The target was a HicB family antitoxin of a toxin-antitoxin system from the Terrabacteria group, possibly a single domain of the protein, with the sequence: MPKTLEQYLALPYRLEITPSEHGGFVVRYPELLGCVTQVERMEDAIPMAREILTGWLEIALEDGMDIPVPRSIDSYSGKFIIRMPKSLHRDLAERAEVEGMSLNHYAVSVLAATTPRHTGA

The starting binder was a nanobody (VHH) of 124 residues: QVKLEESGGGSVQTGGSLRLTCAASGRTFRRYAVGWFRQAPGKEREFVSGIIPFRGRTGYADSVKGRFTISRDNAKNTVDLQMNSLKPEDTAIYYCAAVLLFYIATESDGYDYWGQGTQVTVSS

Predicted structure:
């Protein structure tokens, strides 16, 4: 079932407000291509954000475009499969045993230690 | 890729009217902000009017407010500039420009696509 304008407006699209190099602020919804504007004063940013989001969504619905939905952490299962050389698999398993962890637990700890907190931002 | 073409220019006496049309081919205008600019001999290209996507806000240079009206026709894939009460100082080459944003830039570098221009001459 396609969503209505009101249903899309209720979704938690990410809003970015950044200072412009030449004064004022750029207001954008990065998940929606071209949903960008500028304002001179910060107090105008939120009203203008509402206006451009509404306008963007109205055009997209009227044109029958595929509208991106915001991604949230709940959309990730927390599971995926890694294919690796047998020697790496053995090394991870042996290291996990030395550390007193399951292979999965050890692999998670290594990935967490080397992954930036906001990858993709 | 958007390809723009202006039409409707010509000569008119002071107080007359002209309607300029900017037509797009290759892609629809409805997602683009569109601006009209003009360049008189010996002067810099200057902002005249703009309209954001959909039925959004319009903007006008102070020198044309109340005399010029910008409008969008999505069915024809055009943006028009109705110019009334024309003055000799309105004489210029008029250009339409487009950008994929919800913002009316008043500087020419804020636009990605440009037409070839159409001459408007207003005699006294």
């Amino acid at each position: 079932m396609p969503k209505t304008l009101e249903q899309y407006l209720a979704l938690p699209y990410r809003l970015e407000i950044t200072p412009s190099e030449h004064g004022g602020f750029v207001v954008r919804y990065p998940e929606l291509l071209g949903c960008v504007t500028q304002v001179e004063r910060m107090e105008d940013a939120i009203p203008m954000a509402r206006e451009i989001l509404t306008g963007w969504l109205e055009i997209a619905l009227e044109d029958g475009m595929d509208i991106p939905v915001p991604r949230s952490i709940d959309s990730y299962s927390g599971k995926f499969i890694i294919r690796m050389p047998k020697s790496l698999h053995r090394d991870l398993a042996e290291r996990a045993e030395v550390e007193g962890m399951s292979l999965n637990h050890y692999a998670v700890s290594v990935l967490a230690a080397t992954t930036p907190r906001h990858t993709g931002a | 890729q958007v390809k723009l073409e202006e039409s409707g220019g010509g000569s008119v006496q002071t107080g007359g009217s002209l309607r300029l049309t900017c037509a797009a081919s290759g892609r629809t205008f409805r997602r683009y902000a569109v601006g009209w600019f003009r360049q008189a001999p010996g002067k810099e290209r200057e902002f005249v009017s703009g309209i954001i996507p959909f039925r959004g806000r319009t903007g006008y240079a102070d020198s044309v407010k109340g005399r010029f009206t910008i409008s969008r026709d999505n069915a024809k894939n055009t943006v028009d500039l109705q110019m009334n009460s024309l003055k000799p100082e309105d004489t210029a080459i008029y250009y339409c420009a487009a950008v994929l944003l919800f913002y009316i830039a008043t500087e020419s570098d804020g636009y990605d696509y440009w037409g070839q221009g159409t001459q408007v001459t207003v005699s006294s």

Residues were numbered sequentially along each chain, without an antibody numbering scheme. All structures were predicted, and every outcome was computed from them rather than measured.

The site on the target comprised a strand, Val36 to Gln38, the loop preceding it, and a helical stretch from Met48 to Asp63, followed by Met65. Along that stretch, hydrophobic Ile52, Trp56 and Ile59 lay among acidic Glu51, Glu58, Glu62 and Asp63. The starting binder met the strand with its third complementarity-determining region (CDR3), whose Phe102 also reached the helix, while arginines from CDR1 and CDR2 formed salt bridges with the helix. Each candidate was made from, and compared with, the best design so far, termed the incumbent.

The first candidate carried p.Arg31Gln in CDR1 and ranked worse than the starting design. Binder Arg31 had hydrogen-bonded to the backbone of target Leu33 and rested against Met65. With glutamine, the binder could not be placed reliably. The shorter, neutral side chain may have been unable to replace those contacts in this setting, and the edit was dropped.

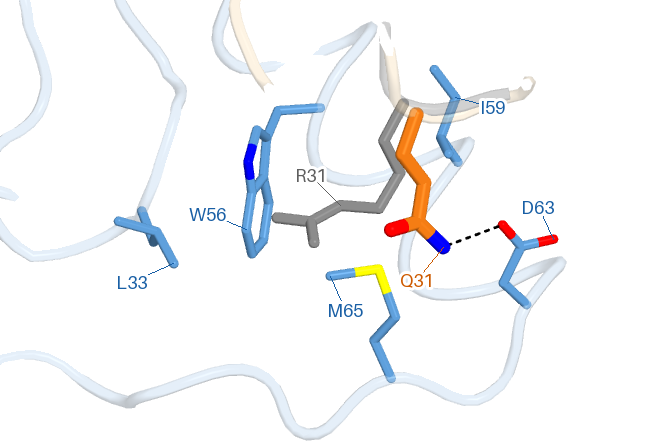
The p.Arg31Gln edit near target Leu33, Trp56 and Met65, with the old side chain in gray, the new one in orange and target residues in blue. Only one of the repeated predictions is pictured each time, with dashes for its possible hydrogen bonds; the discussion ignores those that don't recur across predictions.

At the neighboring position, p.Arg30Ser weakened predicted binding. Binder Arg30 had formed salt bridges with target Glu62 and Asp63, whereas the serine variant gave no trustworthy binding mode. Serine offered neither the charge nor the reach of arginine, which probably mattered at this acidic end of the helix. Arg30 was retained.

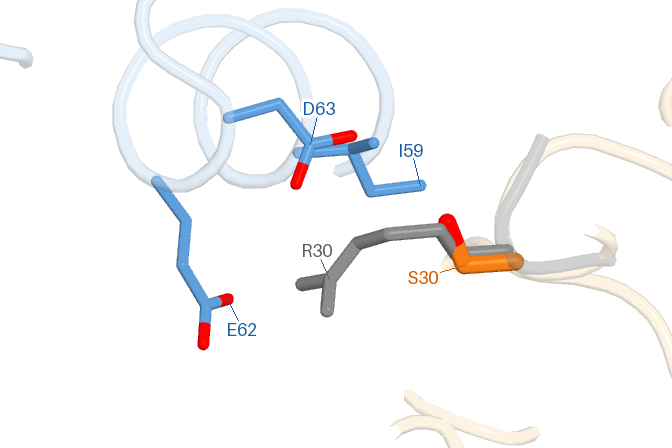
The p.Arg30Ser variant laid onto the earlier design's pose, near target Ile59, Glu62 and Asp63.

The CDR2 edit p.Arg55Lys was predicted to be advantageous and entered the incumbent. It preserved the positive charge, and neither side chain touched the target consistently in this comparison, so the contacts did not explain the gain.

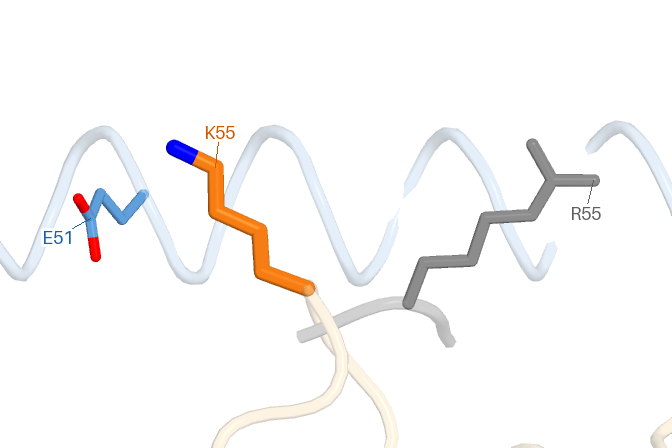
The p.Arg55Lys edit beside target Glu51.

In CDR3, p.Phe102Tyr ranked far worse. Binder Phe102 had hydrogen-bonded through its backbone to target Val36 and Thr37, and laid its ring against Ile52, Gly55 and Trp56. Although tyrosine added only a hydroxyl, the binder's placement became uncertain. A close-fitting, nonpolar recess may have offered that group neither room nor a partner, and the edit was discarded.

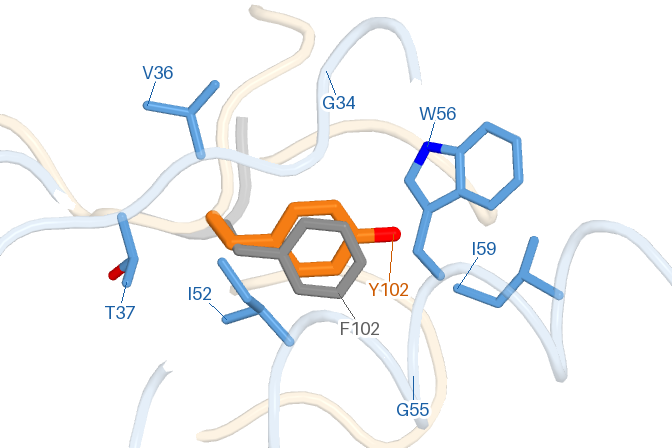
The p.Phe102Tyr variant laid onto the earlier design's pose, among target Val36, Thr37, Ile52, Gly55 and Trp56.

The same substitution in CDR2, p.Phe54Tyr, made binding more likely, by the model. Binder Phe54 had packed only against target Gly55. Tyrosine kept that contact, extended to target Thr54 and Glu58, and hydrogen-bonded to Glu58. Glycine's lack of a side chain plausibly let the ring lie close to the helix, while the nearby carboxylate offered the hydroxyl a partner. The edit joined p.Arg55Lys in the incumbent.

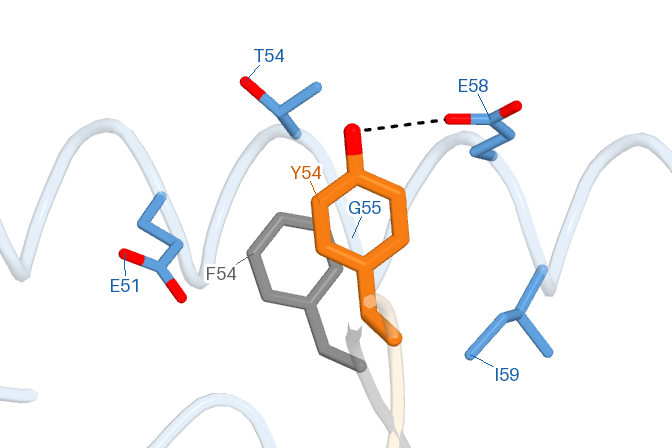
The p.Phe54Tyr edit beside target Thr54, Gly55 and Glu58.

The next candidate combined p.Arg31Gln, p.Leu100Pro and p.Leu101Ala, and it ranked better. Binder Arg31 had hydrogen-bonded to the backbone of target Leu33; Gln31 instead bonded to the backbone of Trp56 and packed against that residue, keeping the contacts with Ile59 and Met65. In CDR3, Leu100 had lain against target Leu33 and Gly34, and Leu101 against Val36, but proline and alanine only grazed Gly34 and Val36. Binder Tyr103 gained packing on target Val36, while Arg30 lost its packing on Glu62, and Arg57 lost both its contact with Met48 and its salt bridge to Glu51.

All three edits were carried forward, although this comparison could not divide the credit. Since p.Arg31Gln alone had ranked worse, its effect apparently depended on context, perhaps on the trimmed CDR3 or the intervening CDR2 edits.

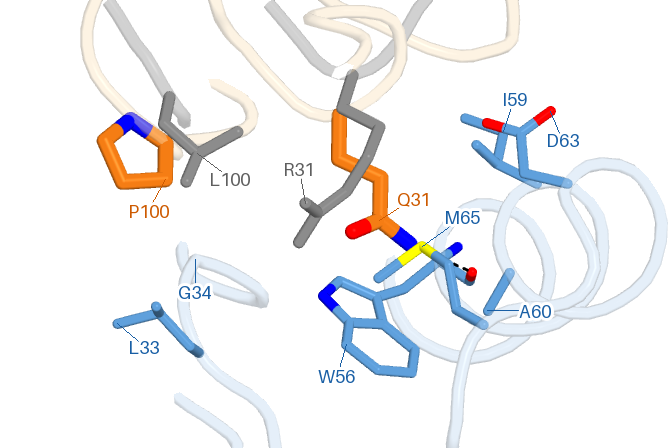
The p.Arg31Gln and p.Leu100Pro edits near target Leu33, Gly34, Trp56, Ile59 and Met65.

With p.Phe102Leu, predicted binding was much weaker. Leucine preserved the backbone hydrogen bonds to target Val36 and Thr37 and still touched Ile52, but no longer packed on Gly55 or Trp56. Binder Tyr54 lost its packing on target Glu58 and gained a hydrogen bond to Glu51, and binder Pro100 came against target Leu33. A branched side chain seemed a poor substitute for the broad, flat ring, and Phe102 stayed.

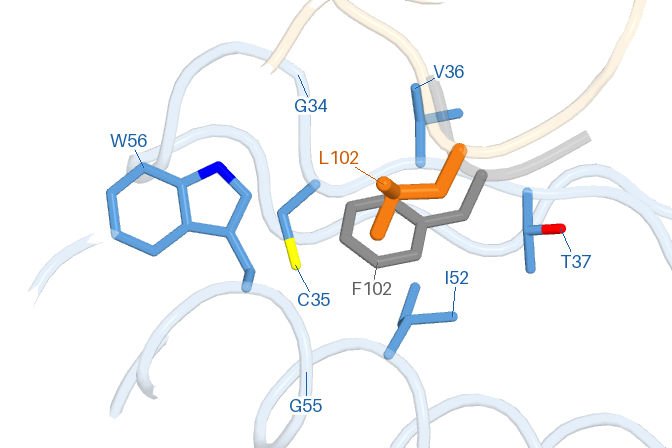
The p.Phe102Leu edit among target Val36, Thr37, Ile52, Gly55 and Trp56.

The reversion p.Ala101Leu was predicted to be highly damaging. Leucine pressed on target Gly34 and Val36, which alanine had only brushed, but binder Gln31 lost its hydrogen bond to the backbone of target Trp56. The added bulk may have shifted the binder enough to disturb CDR1. This isolated one of the three combined edits and supported keeping alanine in this background, despite its sparser contacts.

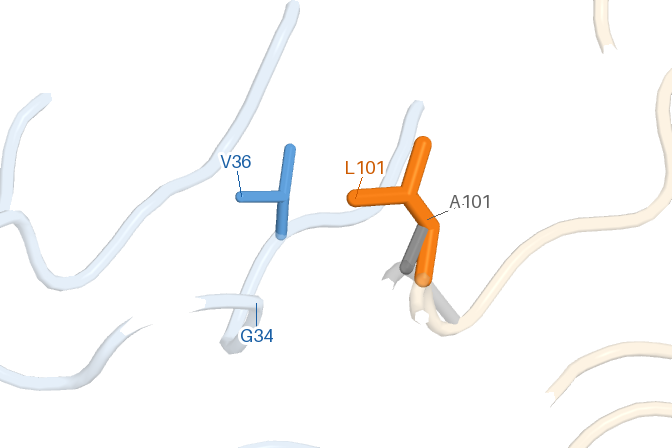
The p.Ala101Leu edit beside target Gly34 and Val36.

Predicted binding was stronger with p.Ile52Thr, in the binder's CDR2. Neither isoleucine nor threonine made lasting contact with the target, but the salt bridge between binder Arg57 and target Glu51 returned. The smaller, more polar residue may have acted indirectly, by altering how the loop presented Arg57. This candidate became the incumbent.

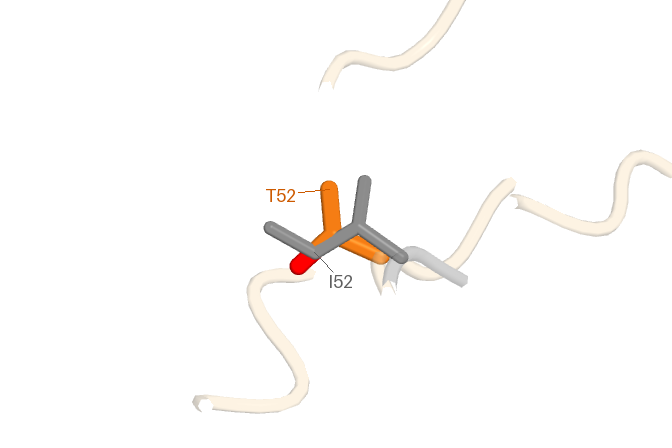
The binder's p.Ile52Thr edit, with no target residue close enough to be drawn.

Applied to this new incumbent, p.Phe102Leu again ranked far worse. Leucine now packed on target Cys35, Ile52 and Trp56 and kept the backbone bond to Val36, but lost the bond to Thr37 and the contact with Gly55. Binder Tyr54 once more lost its packing on target Glu58. Reaching Trp56 was therefore insufficient, suggesting that side-chain shape mattered beyond hydrophobicity, and the edit was set aside.

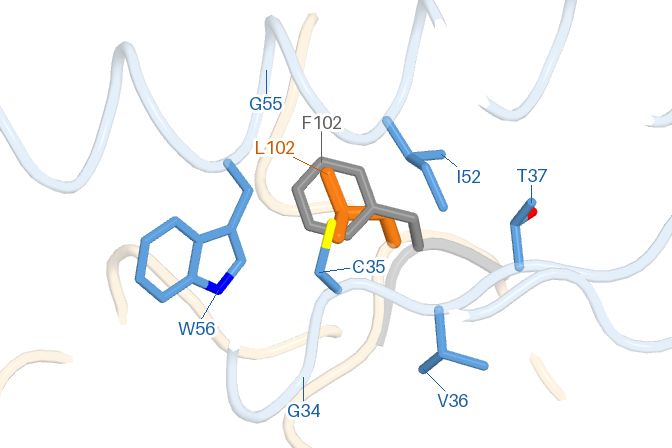
The p.Phe102Leu edit near target Cys35, Val36, Ile52 and Trp56.

The CDR3 edit p.Pro100Asn was predicted to be tolerated, ranking about level with the incumbent. Asparagine packed on target Gly34, which proline had touched only lightly. Binder Thr28 gained a hydrogen bond to target Asp63 and Phe102 gained contact with Cys35, while Gln31 lost its bond and packing with Trp56. These changes may have offset one another. Proline thus appeared dispensable, but remained in the absence of a gain.

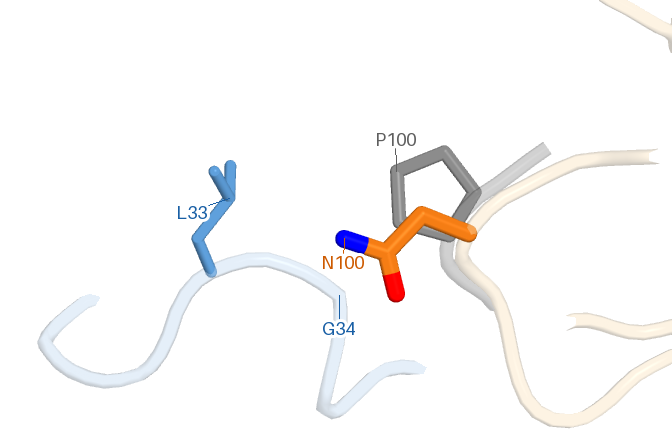
The p.Pro100Asn edit near target Leu33 and Gly34.

A candidate with p.Tyr54Arg in CDR2 was much less likely to bind, by the model. Arginine formed salt bridges with target Glu58 and Glu62 and packed on Glu58 and Ile59, but gave up tyrosine's contacts with Glu51, Thr54 and Gly55. Binder Lys55 also lost the packing it had by then acquired on target Glu51. Exposed ion pairs, which compete with water, probably could not repay the loss of a ring seated on the helix. Tyrosine was kept.

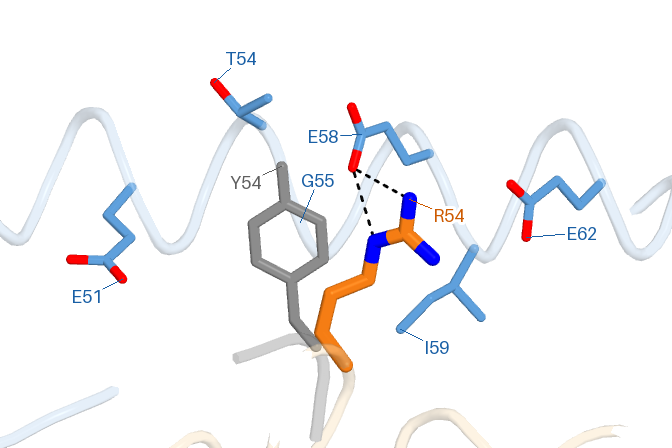
The p.Tyr54Arg edit along target Glu51, Thr54, Gly55, Glu58, Ile59 and Glu62.

Together, p.Arg27Thr and p.Thr28Tyr in CDR1 and p.Pro53Phe in CDR2 ranked far worse. Binder position 27 had no persistent target contact before or after, position 28 only skimmed target Asp63 in either form, and Phe53 lost proline's slight contact with target Ile59. Binder Phe102 gained packing on target Gly34, but Tyr54 lost its packing on Glu51 and Glu58. Replacing the adjacent proline may have unsettled Tyr54, although no single edit could be blamed. None was retained.

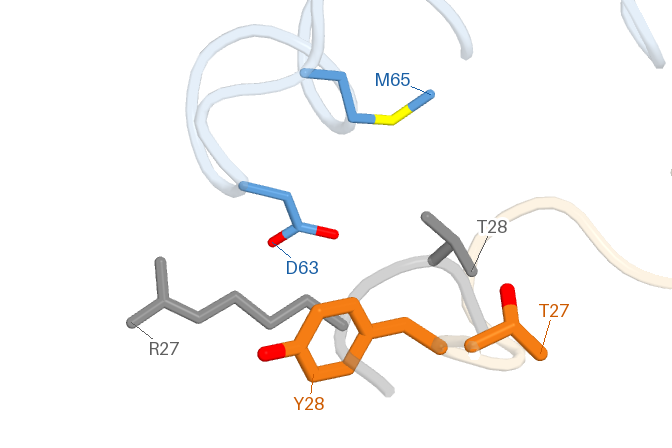
The p.Thr28Tyr and p.Arg27Thr edits near target Asp63 and Met65.

The CDR1 edit p.Arg30Phe was predicted to be damaging. Phenylalanine packed on target Ile59 and Asp63, as arginine had, but could not form the salt bridges to Glu62 and Asp63. Read alongside the serine variant, this suggested that bulk could not replace positive charge here, and the incumbent stood.

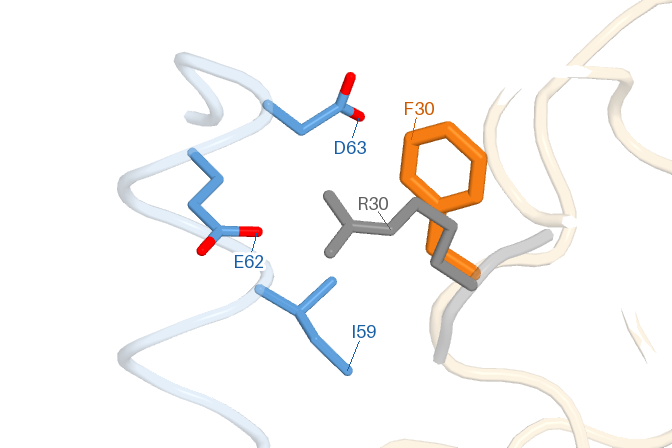
The p.Arg30Phe edit beside target Ile59, Glu62 and Asp63.

Removing a CDR3 side chain with p.Phe102Gly greatly weakened predicted binding. The backbone bonds to target Val36 and Thr37 survived, but the ring's packing on Ile52, Gly55 and Trp56 disappeared. Binder Tyr54 gained contacts with target Ile52, Trp56 and Ile59 and lost its packing on Glu51 and Glu58, as though it had moved toward the vacancy. Neither this rearrangement nor the backbone pairing appeared to compensate, and the edit was rejected.

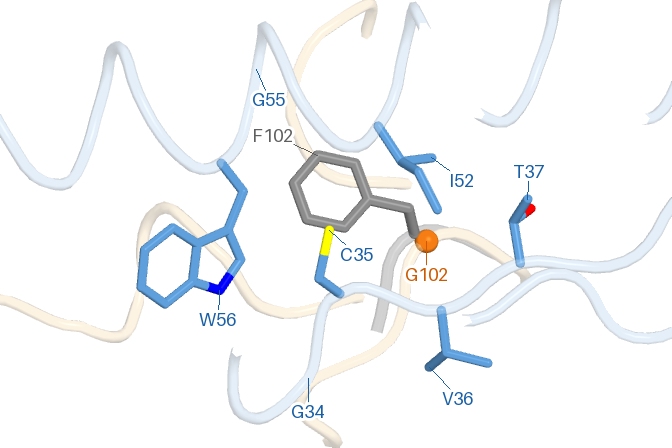
The p.Phe102Gly edit among target Val36, Thr37, Ile52, Gly55 and Trp56.

The best design overall carried p.Arg31Gln, p.Ile52Thr, p.Phe54Tyr, p.Arg55Lys, p.Leu100Pro and p.Leu101Ala. It ranked far better than the start, and its interface was predicted with confidence. Its sequence was: QVKLEESGGGSVQTGGSLRLTCAASGRTFRQYAVGWFRQAPGKEREFVSGITPYKGRTGYADSVKGRFTISRDNAKNTVDLQMNSLKPEDTAIYYCAAVPAFYIATESDGYDYWGQGTQVTVSS

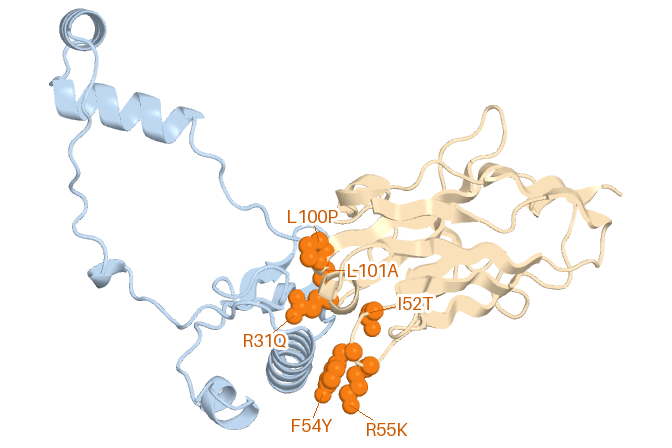
The whole final complex, with the target in pale blue, the binder in pale orange and side chains that differ from the start as orange spheres.

For this target, the predictions favored two aromatic anchors flanked by polar contacts. Binder position 102 called for phenylalanine, with its backbone paired to the target strand and its ring against target Ile52, Gly55 and Trp56. Binder position 54 was best served by tyrosine, lying over target Gly55 and hydrogen-bonding to Glu58. Arginine was preferred at binder position 30, facing target Glu62 and Asp63. At the other end of the helical patch, binder Lys55 and Arg57 met target Glu51, apparently helped by threonine at binder position 52. Binder Tyr103 covered the target strand but was never varied.

The predictions also favored a small residue at binder position 101, accepted proline or asparagine at 100, and supported glutamine at 31 only in company with other edits. They argued against tyrosine, leucine or glycine at 102, against removing the charge at 30, against restoring leucine at 101 in the remodelled loop, and against trading the ring at 54 for salt bridges, however inviting the target's acidic surface appeared.